Q: The target is large ribosomal subunit protein bL9, from unclassified Chloroflexota: MQVVLKCDVKGLGQANEVKNVSEGYARNYLIPRGLAIPATKESLEWVAREQEQARTLAGQQRTRAEALARRINEKPLHFKVKAGETGRMYGSITSKDIAEALSEVLNTEFDKRMIELEHPIRQTGVHLVEIKLPANVSAQAQVIVEAEDQ

The starting nanobody, numbered sequentially along its chain, is: QVQLVESGGGLVQAGGSLRLSCAASGAISSLVVMTWFRQAPGKEREFVAAVLLSSDITTYLPSVKGRFTISRDNAKNTVYLQMSSLKPEDTAVYYCGGIERGVYNPHGLRTYWGQGTQVTVSS

Structure prediction before any mutation:
């Protein structure tokens, strides 16, 4: 018996998936509890439309993420820091600092968890920092760290 | 205003070398970084190398590190990209960039780009 799941069912599938299950499981458990509905021509057609709509929305999300990635790639960030003669910083630049700078430069909110930074930056120079975006898109931010004039 | 003019591109066999040049003119004292990017057909523009002008610290794309060297001649206001051990995947239009200290945003910088120079590496 085919059913359309109305919610996630552990060990079976996710909401809006069509699953083939035993008639007893469907009639005595899934359907009475509102976890599934019978697969009919109408419900299967509805699921097909919802899957196509989800695919379209995912494509739009990816397109937006790719556009944002290009903006990040084109907008280098600048930090002026106190550093010694070798360029070693007295402090550091963290994922939070980079997220705040990106948010300001691009007028778009960035969370520090989007910033792939294994260790805080402690050296002057040009650093490439990976930014995680939706839809498995990533960008490379140029983070330019320059020593302050004393 | 800053103007950037690239030269030195061309056709070269795999394993060969090329030296790209980028001559800078205009208000160049405001530049903080000189950079090279490249763009292969059908791909996005990719960082290749950069030099921080205040200290000569350099940064390279990992795939070109050890093969490419960015350098500069301050007397000529020119930045070079010495490319060696060239591979077919290095085929691209190479763009010189000059990154200027931002005016309106403490973290934002303005970037000037040259017209690009084609590098083609044949097998």
């Amino acid at each position: 018996m085919q059913v359309v799941l109305k919610c996630d069912v552990k060990g079976l599938g996710q909401a809006n998936e069509v699953k083939n299950v035993s008639e007893g499981y469907a009639r005595n458990y899934l359907i009475p509890r509102g976890l599934a509905i019978p697969a009919t021509k109408e419900s299967l057609e509805w699921v097909a439309r919802e899957q196509e709509q989800a695919r379209t929305l995912a494509g739009q999300q990816r397109t937006r993420a790719e556009a944002l990635a290009r903006r990040i790639n084109e907008k280098p960030l600048h930090f002026k820091v106190k550093a010694g003669e070798t360029g070693r910083m007295y402090g550091s630049i963290t994922s939070k600092d980079i997220a705040e700078a990106l948010s300001e430069v691009l007028n778009t909110e960035f969370d520090k968890r989007m910033i792939e930074l294994e260790h805080p930056i402690r050296q002057t120079g040009v650093h490439l920092v990976e930014i995680k975006l939706p839809a498995n898109v990533s960008a490379q931010a140029q983070v330019i760290v320059e020593a302050e004039d004393q | 205003q800053v103007q950037l003019v690239e030269s030195g591109g061309g056709l070269v066999q795999a394993g060969g070398s090329l030296r790209l040049s980028c001559a800078a003119s205009g208000a160049i004292s405001s530049l903080v970084v000189m950079t090279w990017f490249r763009q292969a057909p059908g791909k996005e523009r990719e960082f290749v190398a950069a030099v921080l002008l205040s200290s000569d610290i350099t940064t390279y794309l990992p795939s070109v590190k050890g093969r490419f060297t960015i350098s500069r001649d301050n007397a000529k206001n020119t930045v070079y990209l010495q490319m060696s051990s060239l591979k077919p995947e290095d085929t691209a239009v190479y763009y010189c960039g000059g990154i200027e200290r931002g005016v309106y945003n403490p973290h934002g910088l303005r970037t000037y780009w040259g017209q690009g120079t084609q590098v083609t590496v044949s097998s």

A: Nothing here has been made or measured; all structures and binding effects are predictions.

Q: Is L109F, in the nanobody's CDR3, predicted to reduce binding?

A: Yes, sharply. Leucine rests against target P76 and H78, whereas phenylalanine leaves no reliable binding pose. A rigid ring may fit poorly there. The starting design remains the reference.

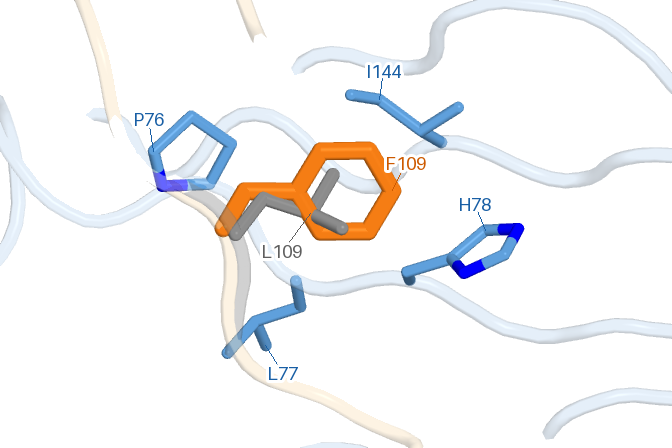
L109F near target P76, H78 and I144, with the old side chain gray, the new one orange and target residues blue. Only one of the repeated predictions is pictured each time, with dashes for its possible hydrogen bonds; the description keeps to bonds found in a majority of the models.

Q: Where does P106S, also in CDR3, land relative to the reference?

A: Above it in the predictions, so it becomes the reference. Proline only grazes target H78 and E104. Serine forms a backbone hydrogen bond with H78, perhaps helped by the loop's added freedom, while binder H107 loses one. Binder V32 and S54 gain contacts, though E44 loses its salt bridge to target R70.

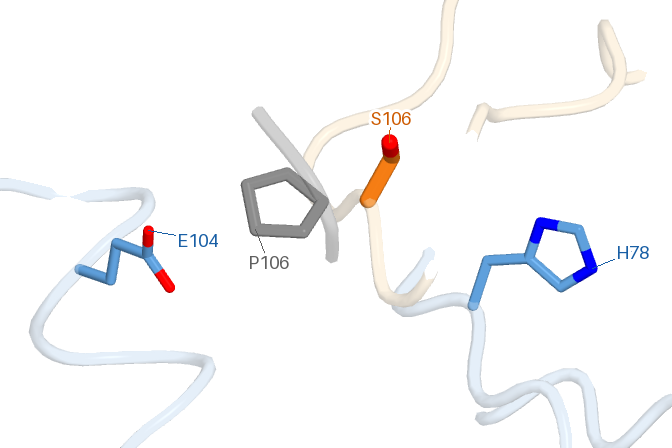
P106S beside target H78 and E104.

Q: True or false: R101V in CDR3 strengthens predicted binding.

A: False; it gets much weaker. Arginine forms a salt bridge with target E146, despite the nearby positive K80. Valine lacks both reach and charge, which may explain why no dependable pose emerges.

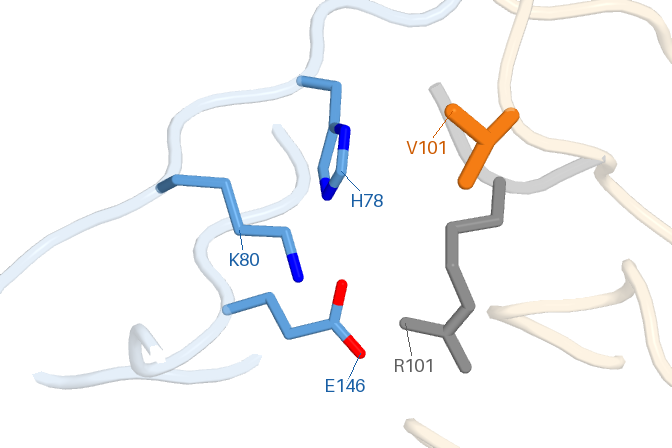
R101V with target H78, K80 and E146.

Q: Do G102S and L109W, both in CDR3, reduce the expected affinity?

A: Yes, it seems to fall steeply, and the pose becomes uncertain. G102 brushes target H78, while L109 lies against it and makes a backbone hydrogen bond with target P76. Tryptophan may repeat phenylalanine's problem, but losing glycine's flexibility could also matter.

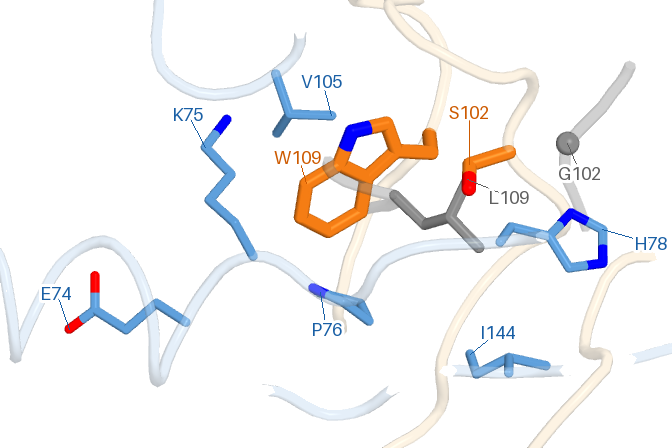
G102S and L109W near target P76, H78 and I144.

Q: With L52F in CDR2 plus L109T, is the modelled binder less sticky?

A: Yes, far less, with no convincing pose. L52 sits against target G125, where a ring may be too bulky, and threonine may be too short to cover target H78 as L109 does. Either could be responsible.

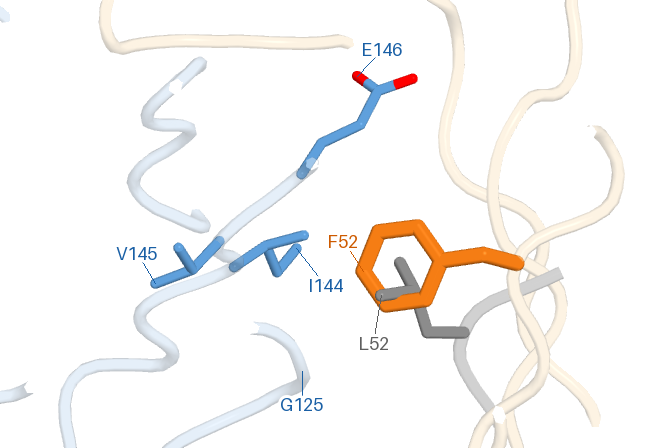
L52F near target G125, I144 and E146.

Q: Do I99L and L109M, both in CDR3, reduce predicted binding?

A: No, they increase it, and both are carried forward. Leucine keeps isoleucine's contacts with target P76 and I144. Methionine loses the backbone bond to P76 but touches P76, H78 and I144, so a flexible nonpolar chain may suit this patch. Binder E44 regains its salt bridge, while the new V32 and S54 contacts go. Neither change can take sole credit.

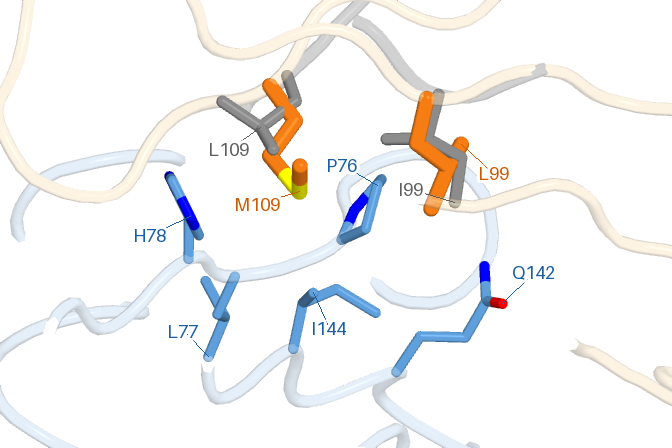
I99L and L109M with target P76, H78 and I144.

Q: Where does L52A with R101M land against this reference?

A: Far below it in the predictions, without a trustworthy pose. L52 covers target T124 and G125, and R101 leans on target H78. Alanine removes nonpolar surface and methionine removes charge, though R101 has no salt bridge in this reference, so the cause is unclear.

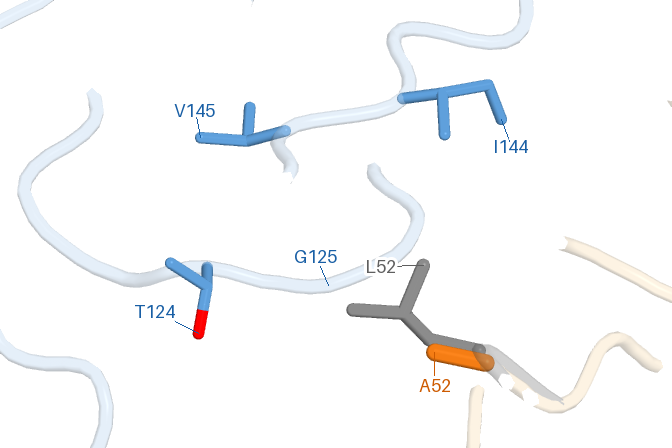
L52A overlaid on the earlier pose, near target T124 and G125.

Q: True or false: N105L in CDR3 strengthens predicted binding.

A: False; it is essentially unchanged. Asparagine skims target E104 and V105. Leucine settles against E104, and binder S106 gains a backbone hydrogen bond to that residue, but the extra contacts bring no clear benefit. The reference stays.

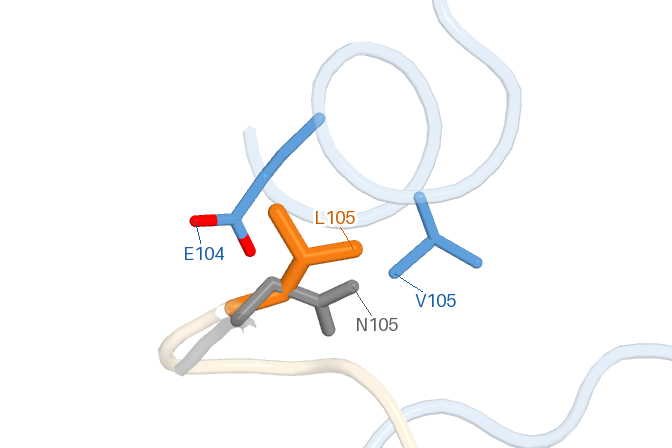
N105L beside target E104 and V105.

Q: Does A50S in CDR2 reduce the expected affinity?

A: Yes, it seems to drop greatly. Both residues touch target V126, so the contacts alone don't explain it. Pressing a polar hydroxyl against a nonpolar valine may be costly.

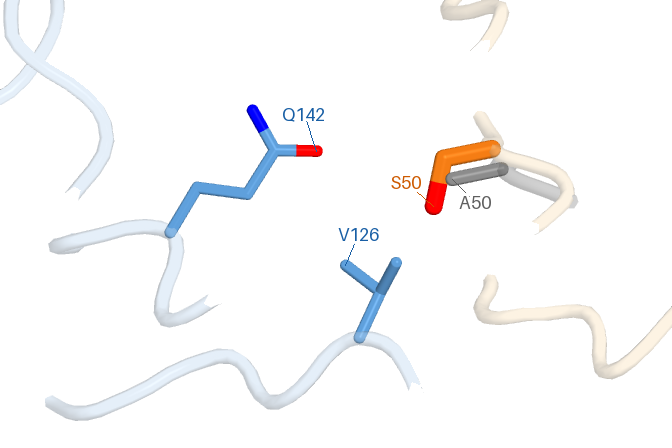
A50S with target V126 and Q142.

Q: With I57S in CDR2 plus N105L, is the modelled binder less sticky?

A: No, it is stickier, and this variant becomes the reference. Isoleucine presses on target G125, whereas serine hardly meets T124 and G125. L105 and S106 engage target E104 as in the N105L variant. Since N105L alone is neutral, the gain probably comes from I57S or the pairing, perhaps through relieved crowding.

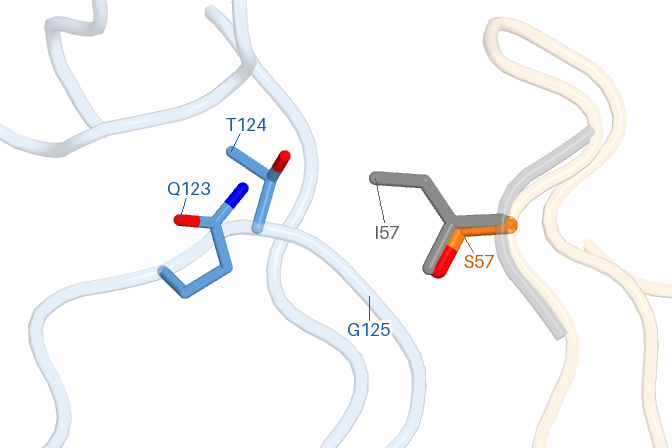
I57S near target Q123, T124 and G125.

Q: Do L52P and S57A, both in CDR2, reduce predicted binding?

A: Yes, severely, and no firm pose remains. L52 has the closer contact with target T124 and G125, which S57 only brushes. Proline may distort the loop, although alanine's part cannot be separated.

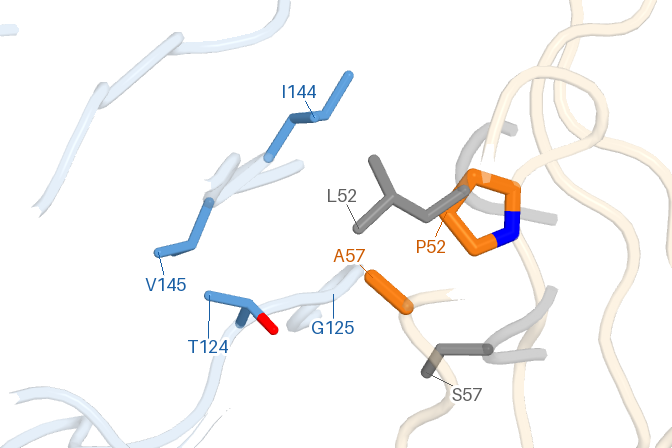
L52P and S57A near target T124 and G125.

Q: Where does T59Y in CDR2 land relative to the reference?

A: Far below it in the predictions. Threonine nestles against target V126 and hydrogen-bonds to its backbone. Tyrosine gives no reliable pose, plausibly because its ring holds the hydroxyl too far out for that bond.

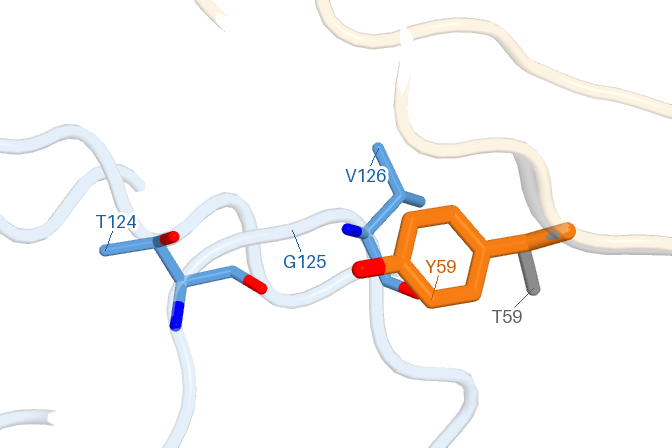
T59Y overlaid on the earlier pose, near target G125 and V126.

Q: True or false: S57D with M109T strengthens predicted binding.

A: False; it becomes much weaker, and the pose is uncertain. Threonine probably cannot span target P76, H78 and I144 as methionine does. Aspartate also adds a charge near target T124 and G125, so the blame may be shared.

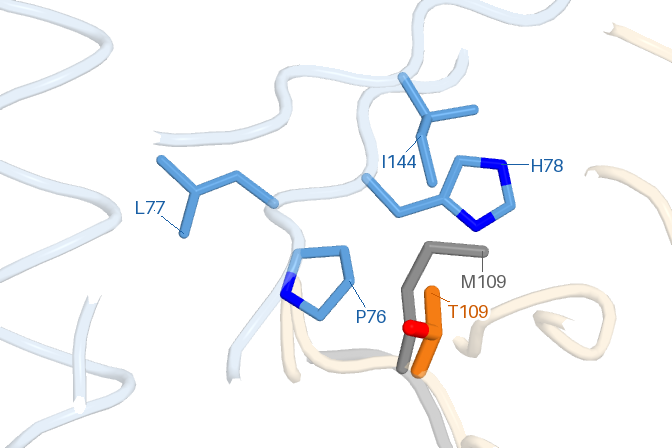
M109T with target P76, H78 and I144.

Q: Does T59Y combined with T111F in CDR3 reduce the expected affinity?

A: Yes, it seems to fall heavily, with no credible pose. Binder T111 only skims target E74 and P76. Replacing T59, the partner of target V126, is already damaging alone, so this says little about phenylalanine beyond its offering no rescue.

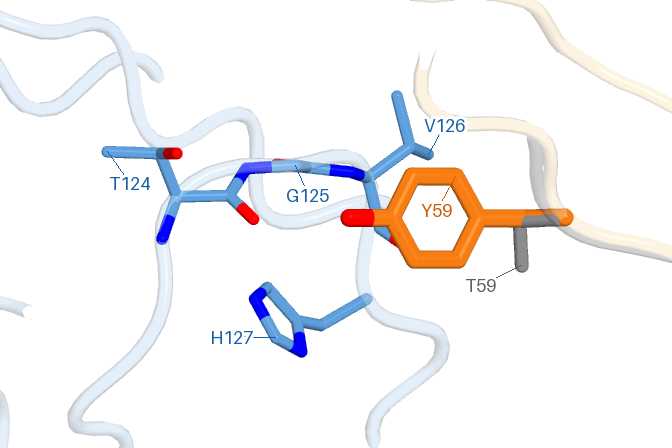
T59Y overlaid on the earlier pose, near target V126 and H127.

Q: With L99T and H107I, both in CDR3, is the modelled binder less sticky?

A: Yes, much less. Threonine keeps target P76 but loses I144. Histidine hydrogen-bonds with target H78 and E104 and lies against F79 and A101, while isoleucine holds no lasting contact. Binder F37, S106 and M109 also lose contacts, though L105 gains one. Losing histidine's network is a likely contributor, but it is not isolated.

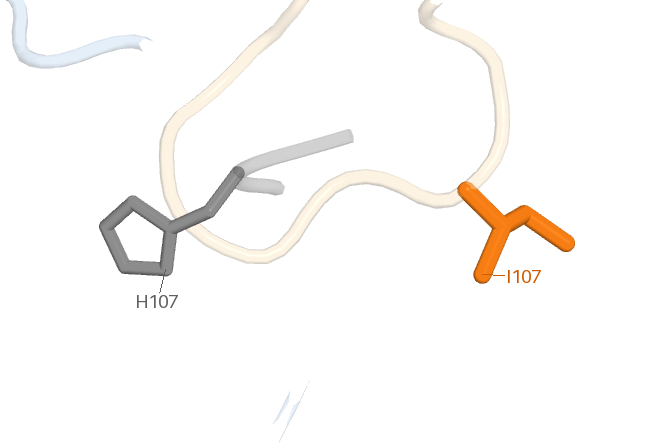
H107I, with the old binder overlaid on the new pose.

Q: Does D56G in CDR2 reduce predicted binding?

A: No, binding holds. Neither residue touches the target consistently, so this charge appears dispensable. The reference stays.

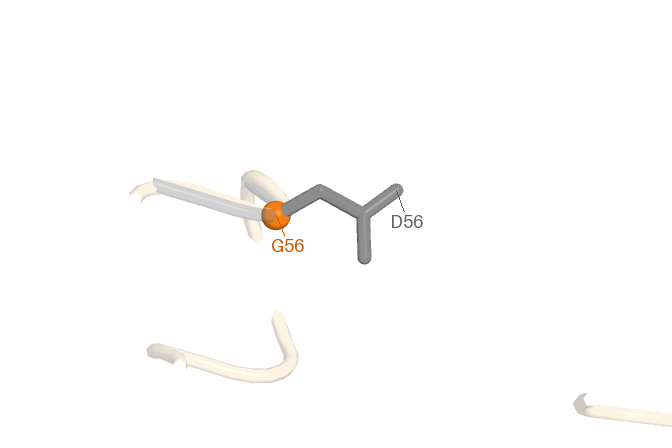
D56G, with no target residue close enough to draw.

Q: Where does S29G in CDR1 land relative to the reference?

A: On par in the predictions, and it is not carried forward. Serine and glycine both lack a stable target contact, which probably explains the tolerance.

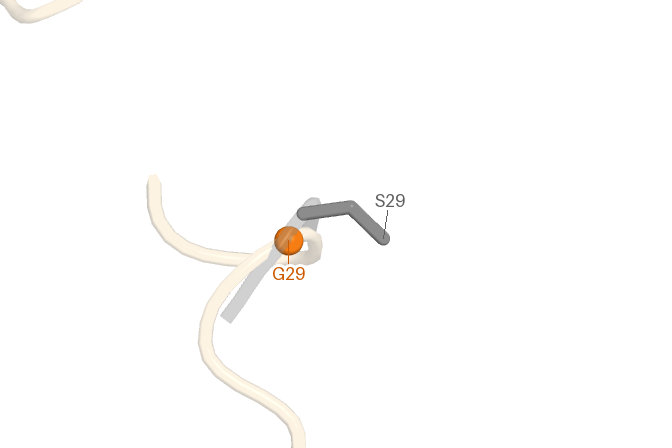
S29G, with no target residue close enough to draw.

Q: True or false: V32H in CDR1 with L52Q strengthens predicted binding.

A: False; it weakens greatly, leaving no dependable pose. V32 rests on target E146, and L52 on target T124 and G125. Both changes put polar groups where nonpolar ones sit, and either may upset the fit.

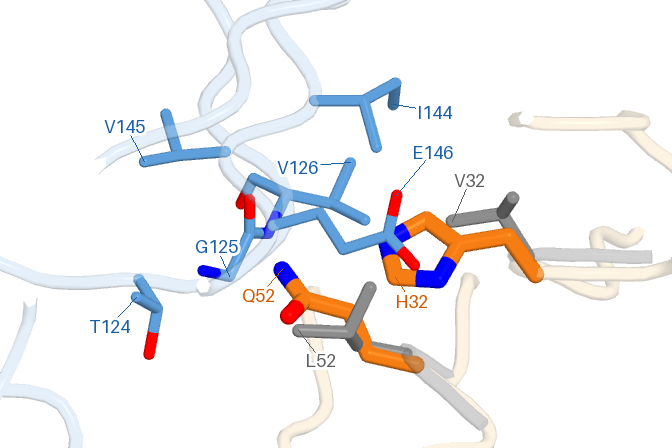
V32H and L52Q overlaid on the earlier pose, near target T124, G125 and E146.

Q: Which design comes out best overall?

A: The one carrying I57S, I99L, N105L, P106S and L109M. It is predicted to bind far better than the start, with moderate confidence in its interface.

Its sequence is: QVQLVESGGGLVQAGGSLRLSCAASGAISSLVVMTWFRQAPGKEREFVAAVLLSSDSTTYLPSVKGRFTISRDNAKNTVYLQMSSLKPEDTAVYYCGGLERGVYLSHGMRTYWGQGTQVTVSS

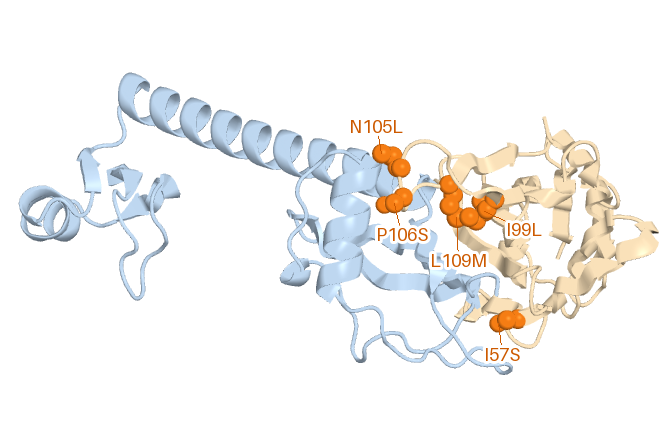
The final complex, with the target pale blue, the binder pale orange and side chains that differ from the start as orange spheres.

Q: What does this target want from a binder?

A: The predictions favor nonpolar, nonaromatic side chains over target P76, H78 and I144, supplied by binder L99 and M109. They favor serine at binder 106 and histidine at 107, hydrogen-bonding along target H78 and E104, and arginine at 101 near target E146.

Around target T124 to V126, they favor binder A50, T59 with its bond to the target backbone, and a small serine at 57. L52 looks worth keeping, though it is only ever replaced alongside another change. The framework contributes too, with F37 and F47 against target Q142 and E44 pairing with target R70.

The clearest changes to avoid are phenylalanine at binder 109, valine at 101, serine at 50 and tyrosine at 59. Threonine and tryptophan at 109 are suspect from paired changes, while positions 29 and 56 appear to tolerate glycine.